Q: The target is a CadC family transcriptional regulator from Serratia: MAWSSFKIKLGFIGGLMGYKKGSNVKCCGYALGDNVLFYFKDNVLINFSKNNFGRVQIRTTMANLLSYLLVNSAKKYIADDEIMSEVWELNNLRASSQRLWQVSRDLKFKLHEIGLETELFTRVERKGFAVNSSLVVPIYCEYDPSLPFVLTH

The starting minibinder is: MKVLHHNVIWIEGRRYLLALLEKDDGSAQYDVLAQLKPSDTDIPKSLRRVVREKEEEVEREEREASGQ

All structures and outcomes here are computed predictions, and none comes from a binding measurement.

The first step is Asp24→Glu, at a binder loop residue with no steady target contact. What happens?

A: The edit is predicted to be tolerated, with no real gain, so the parent sequence stays. Glu24 also makes no lasting contact, which probably explains why its extra length matters little.

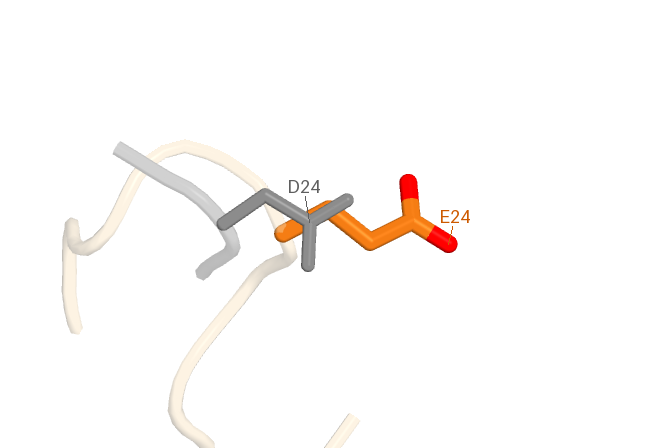
Asp24→Glu, with the old side chain gray and the new one orange; target residues, blue in the close-ups, are too distant to appear here. Here and below, any dashes link polar atoms that lie close in one sampled model; the discussion ignores those that don't recur across predictions.

Q: Next come His6→Arg and Glu12→Lys together. His6, in the binder's first strand, rests against target Tyr143 and Phe149, while loop residue Glu12 touches target Ile8, Leu10 and Val137.

A: This is a poorer predicted binder. The pose shifts, Arg6 has no steady partner, and Lys12 keeps only Val137. Losing a ring against the target's aromatics may matter, but the two edits cannot be separated.

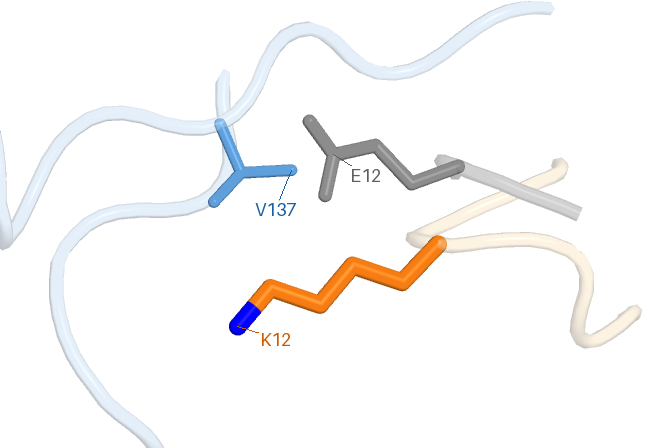
Glu12→Lys beside target Val137, with the old binder laid onto the new pose.

Q: What about Trp10→Tyr? This first-strand residue pairs its backbone with target Tyr140, and both touches and hydrogen-bonds to target Glu142.

A: The predicted effect is negative. Tyr10 keeps those interactions and adds contact with target Tyr19 and Tyr140, but the binder moves, losing touches with target Phe6 and Ile8. Perhaps the larger indole seats it better.

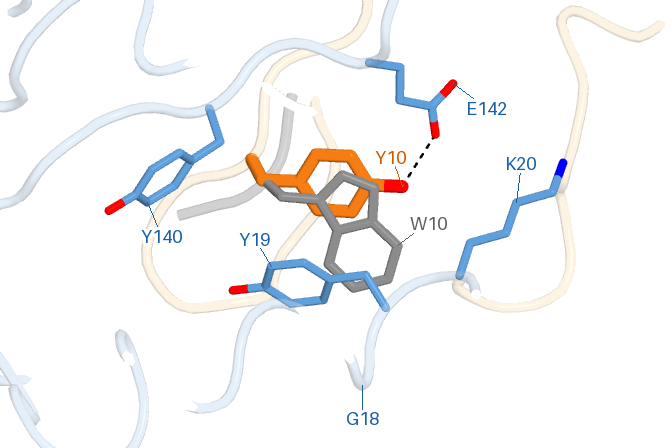
Trp10→Tyr among target Gly18, Tyr19, Lys20, Tyr140 and Glu142.

Q: Asn7, on the same strand, hydrogen-bonds to target Tyr39 and the Tyr143 backbone, and lies against Cys141 and Tyr143. How does Asn7→Phe fare?

A: It is predicted to bind worse. Phe7 only grazes Cys141, and in the shifted pose binder His5 loses target Tyr39 and Lys41. A bulky ring unable to make the amide's hydrogen bonds seems ill suited here.

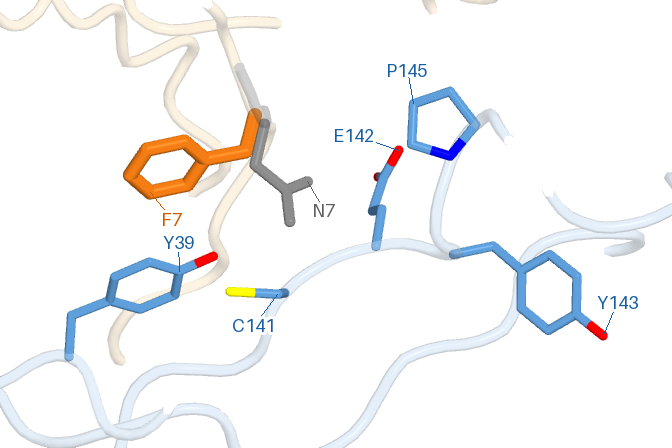
Asn7→Phe near target Tyr39, Cys141, Glu142, Tyr143 and Pro145.

Q: And Val8→Phe? The binder's Val8 pairs backbones with target Glu142 and touches both Glu142 and Tyr143.

A: Predicted binding is essentially unchanged, so the parent sequence stays. Phe8 gives up Tyr143, and the binder's hydrogen bonds to target Tyr39 go as the pose shifts. The backbone pairing survives, and may matter more than this side chain.

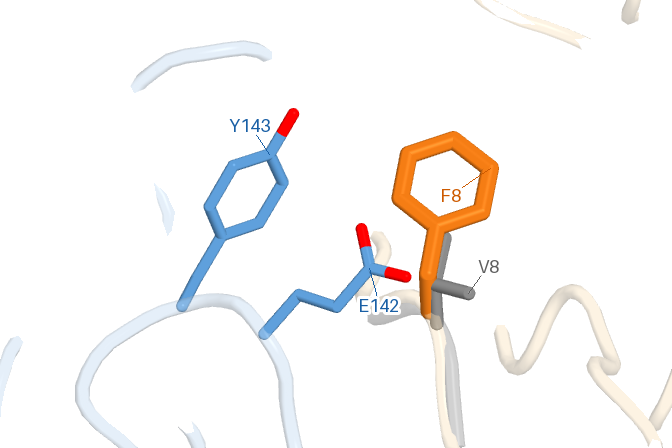
Val8→Phe beside target Glu142 and Tyr143.

Q: The next step combines Ile9→Glu with Glu12→Lys. Binder Ile9 sits against target Ile139, and Glu12 against target Ile8, Leu10 and Val137.

A: The pair is predicted to be severely damaging, leaving no reliable binding arrangement. Lys12 appeared earlier in a milder setback, so suspicion falls on putting a charge in Ile9's hydrophobic surroundings, though that edit is not isolated.

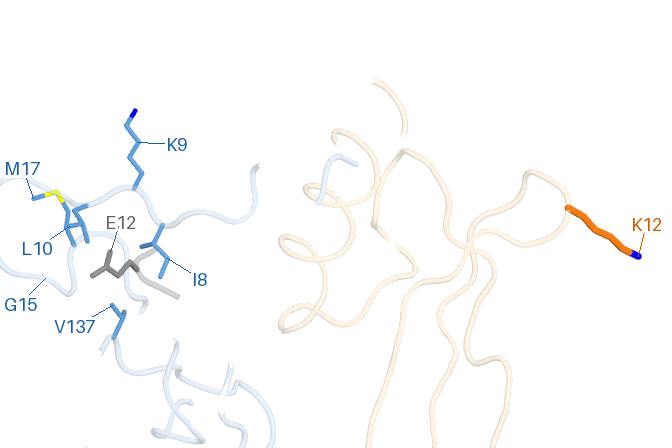
Glu12→Lys laid onto the parent's pose, near target Ile8, Lys9, Leu10, Gly15, Met17 and Val137.

Q: What does Ile11→Pro do? Ile11 ends the binder's first strand and contacts target Ile8 and Ile139.

A: It is computed to be highly unfavorable, and the binder cannot be placed with confidence. Proline lacks a backbone NH and restricts the chain, so it probably distorts the pairing strand while removing hydrophobic bulk.

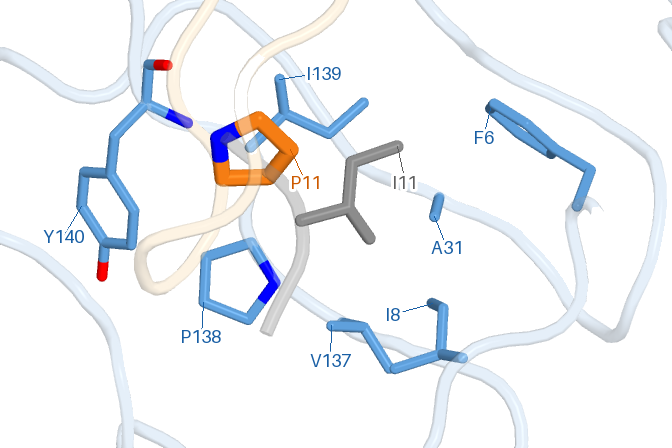
Ile11→Pro laid onto the parent's pose, near target Phe6, Ile8, Ala31 and Val137 through Tyr140.

Q: Arg15, in the binder's second strand, forms a salt bridge with target Glu142. What comes of Arg15→Ala?

A: The predicted effect is neutral, and the edit is not kept. Ala15 has no stable contact, but the pose adjusts and binder Trp10 gains target Tyr140 and Cys141. The bridge appears dispensable, perhaps because these contacts compensate.

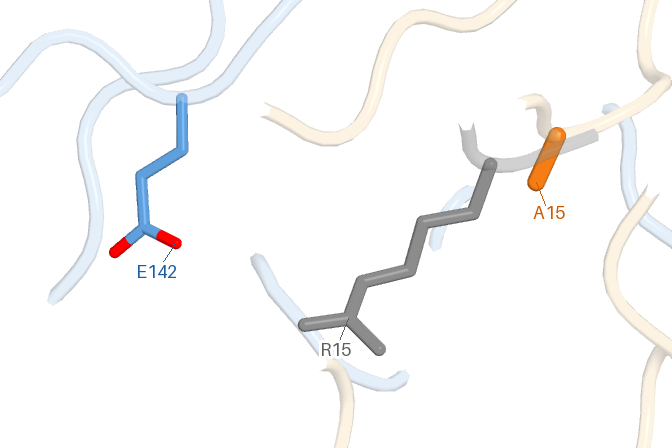
Arg15→Ala beside target Glu142.

Q: How about Ile9→Tyr, at the binder residue that leans on target Ile139?

A: The variant is a far poorer predicted binder, with no dependable pose. A large ring bearing a hydroxyl probably cannot fit the space that suits a compact aliphatic side chain.

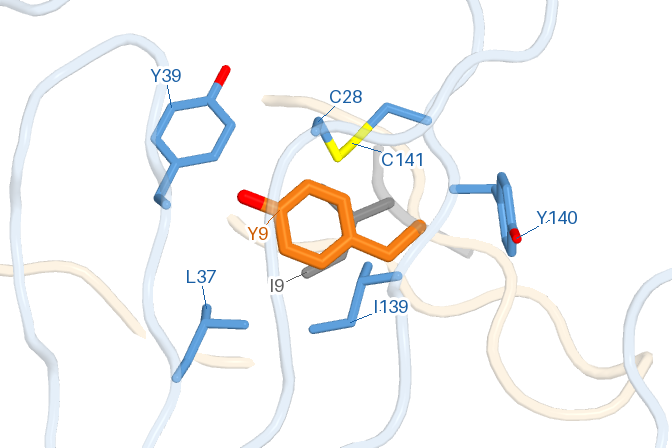
Ile9→Tyr among target Cys28, Leu37, Tyr39, Ile139, Tyr140 and Cys141.

Q: Now Lys2→Arg in the binder's first strand comes with Lys45→Ala in its helix. Neither lysine steadily touches the target.

A: Together they are predicted to be advantageous, and this becomes the parent sequence. Neither new residue makes steady contact, but the pose shifts: binder Leu47 gains target Leu151, while touches with target Phe6, Ile8 and Leu10 are lost. The benefit looks indirect and cannot be assigned to either edit.

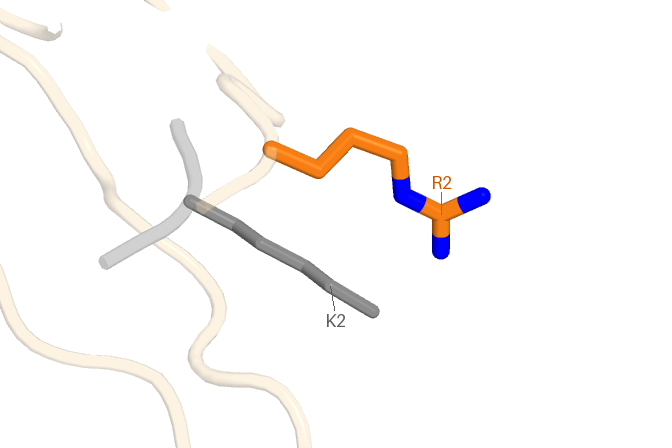
Lys2→Arg, with no target residue close enough to be drawn.

Q: What follows from Asp40→Asn, in a binder loop with no lasting target contact?

A: This is computed to be unfavorable. Asn40 also stays clear, yet the binder moves and loses interactions with target Tyr39, Leu37 and Leu151. No direct contact at the edited position explains this.

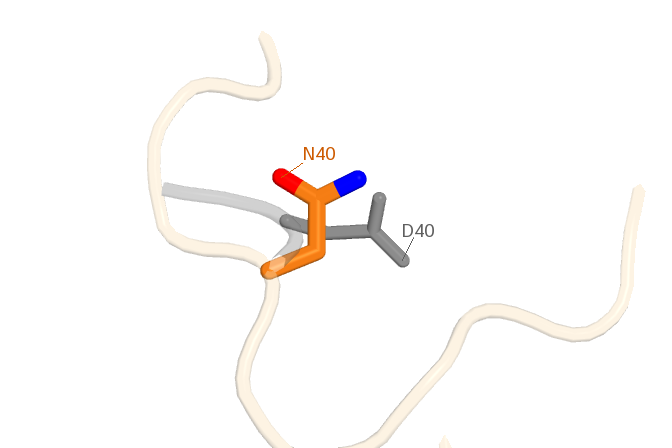
Asp40→Asn, with the old binder laid onto the new pose and no target residue nearby.

Q: In this parent sequence, binder Ile9 touches target Leu37. What about Ile9→Val?

A: It is predicted to be tolerated without improving anything, so Ile9 stays. Val9 contacts target Cys141 instead. Unlike glutamate or tyrosine, valine is small, branched and nonpolar, which is likely what this site requires.

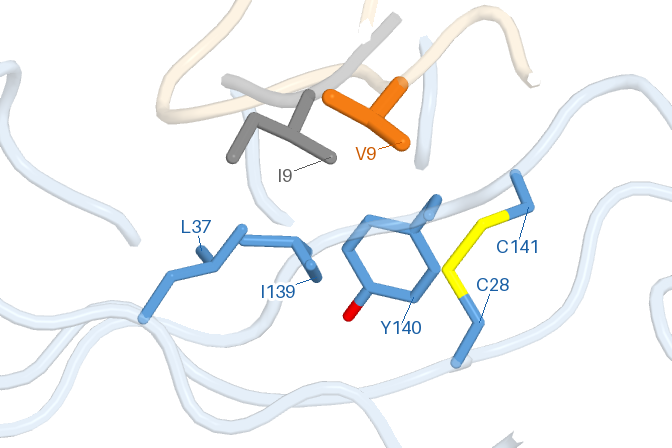
Ile9→Val among target Cys28, Leu37, Ile139, Tyr140 and Cys141.

Q: And Ser66→Glu, near the end of the binder's helix, where serine has no steady target partner?

A: Predicted binding hardly changes, and the parent sequence stands. Glu66 finds no partner either, so the added charge probably just faces solvent.

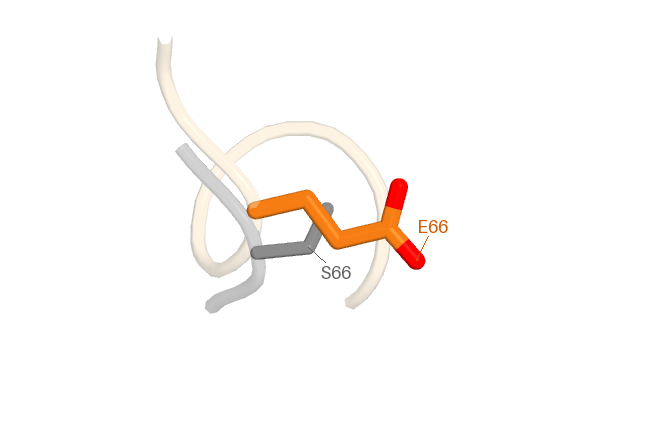
Ser66→Glu, with the old binder laid onto the new pose and no target residue in range.

Q: The next edit is Asn7→His. Binder Asn7 still hydrogen-bonds to target Tyr39 and the Tyr143 backbone, and touches Cys141 and Tyr143.

A: It is predicted to bind far worse, and no trustworthy complex emerges. Histidine can hydrogen-bond, so polarity alone seems insufficient. With phenylalanine also unfavorable, the site probably needs asparagine's small size and geometry.

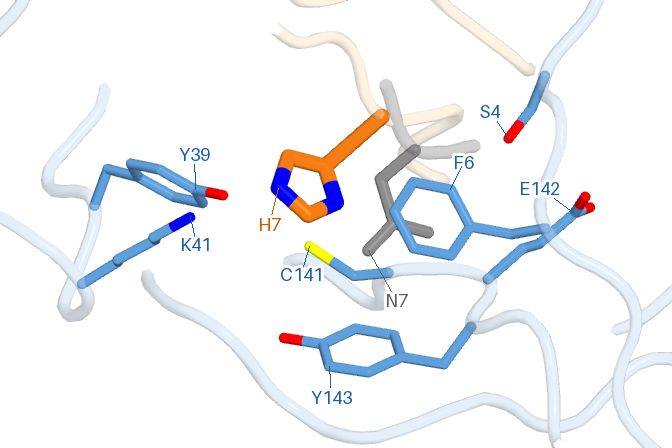
Asn7→His near target Ser4, Phe6, Tyr39, Lys41, Cys141, Glu142 and Tyr143.

Q: Binder Ile11 now lies against target Ala31 and Ile139. How does Ile11→Leu compare?

A: The two are about equal as predicted binders, so Ile11 remains. Leu11 keeps both contacts and adds target Val137. Unlike proline, it preserves hydrophobic bulk and a normal backbone, which may be enough.

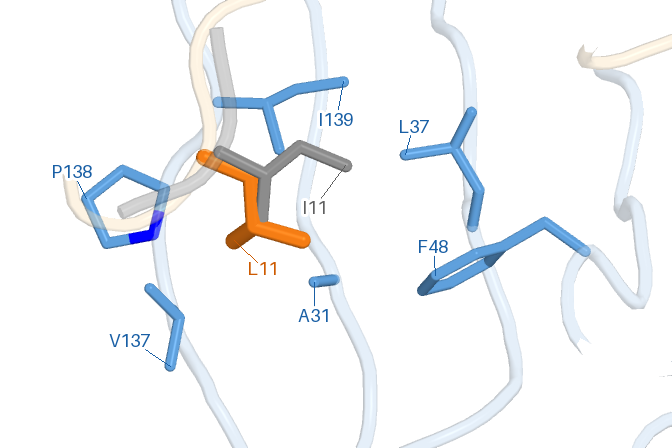
Ile11→Leu among target Ala31, Leu37, Phe48, Val137, Pro138 and Ile139.

Q: What of Ala34→Val, in the binder's third strand, where alanine has no steady target contact?

A: The predicted effect is positive, and the edit joins the parent sequence. Val34 makes no steady contact itself, but the pose changes. Binder His5 hydrogen-bonds to target Asp42 instead of Tyr39, Ile9 trades target Leu37 for Cys141, and Leu18 gains target Phe48. Valine favors strands, so it may steady the binder's sheet.

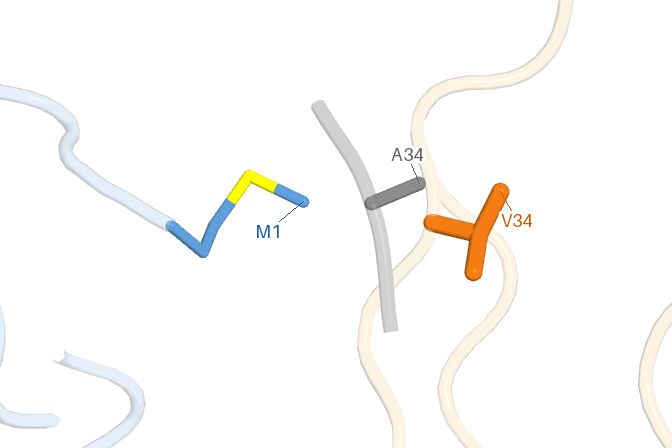
Ala34→Val near target Met1.

Q: Then Leu33→Gln comes with Leu47→Glu. Leu33, in the binder's third strand, meets target Trp3 and Phe48, and helix residue Leu47 meets target Phe149.

A: The combination is computed to be strongly unfavorable, with no credible docked arrangement. Both edits put polar groups where leucines covered aromatic rings, a plausible cause, though their shares are unknown.

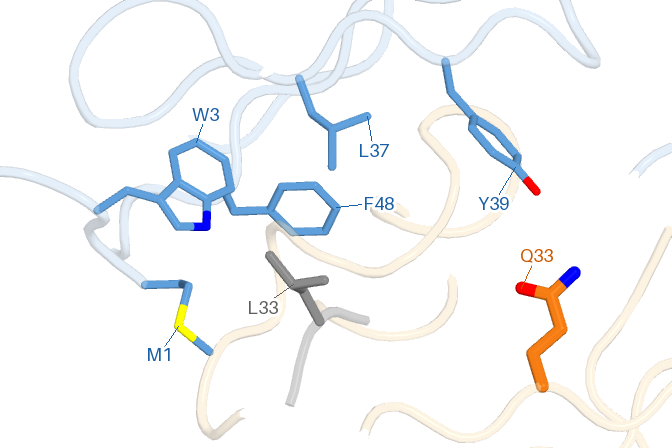
Leu33→Gln laid onto the parent's pose, near target Met1, Trp3, Leu37, Tyr39 and Phe48.

Q: Which design comes out best overall?

A: The one carrying Lys2→Arg, Ala34→Val and Lys45→Ala. It is a far better predicted binder than the start, with a confidently modelled interface.

Its sequence is: MRVLHHNVIWIEGRRYLLALLEKDDGSAQYDVLVQLKPSDTDIPASLRRVVREKEEEVEREEREASGQ

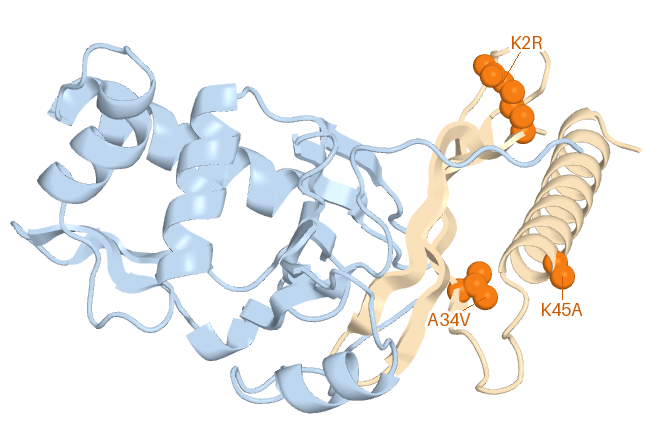
The final complex, with the target pale blue, the binder pale orange and side chains that differ from the start as orange spheres.

Q: What does this target want from a binder?

A: The predictions favor a first strand that pairs, through binder positions 8 and 10, with the backbone of target Glu142 and Tyr140. Along it they favor a small amide at 7, compact aliphatic side chains at 9 and 11 near target Ile139, and tryptophan over tyrosine at 10. Less certainly, since the evidence comes from paired edits, they favor His6 against target Tyr143 and Phe149, and leucines at 33 and 47 against target Trp3, Phe48 and Phe149.

Binder position 8 accepts a larger side chain, and Arg15's salt bridge appears optional. The predictions disfavor rings at 7, tyrosine and probably charge at 9, proline at 11, and making both leucines polar. Positions without steady contact also deserve attention: both predicted gains arise there, as does the setback at Asp40, possibly by changing how the binder sits.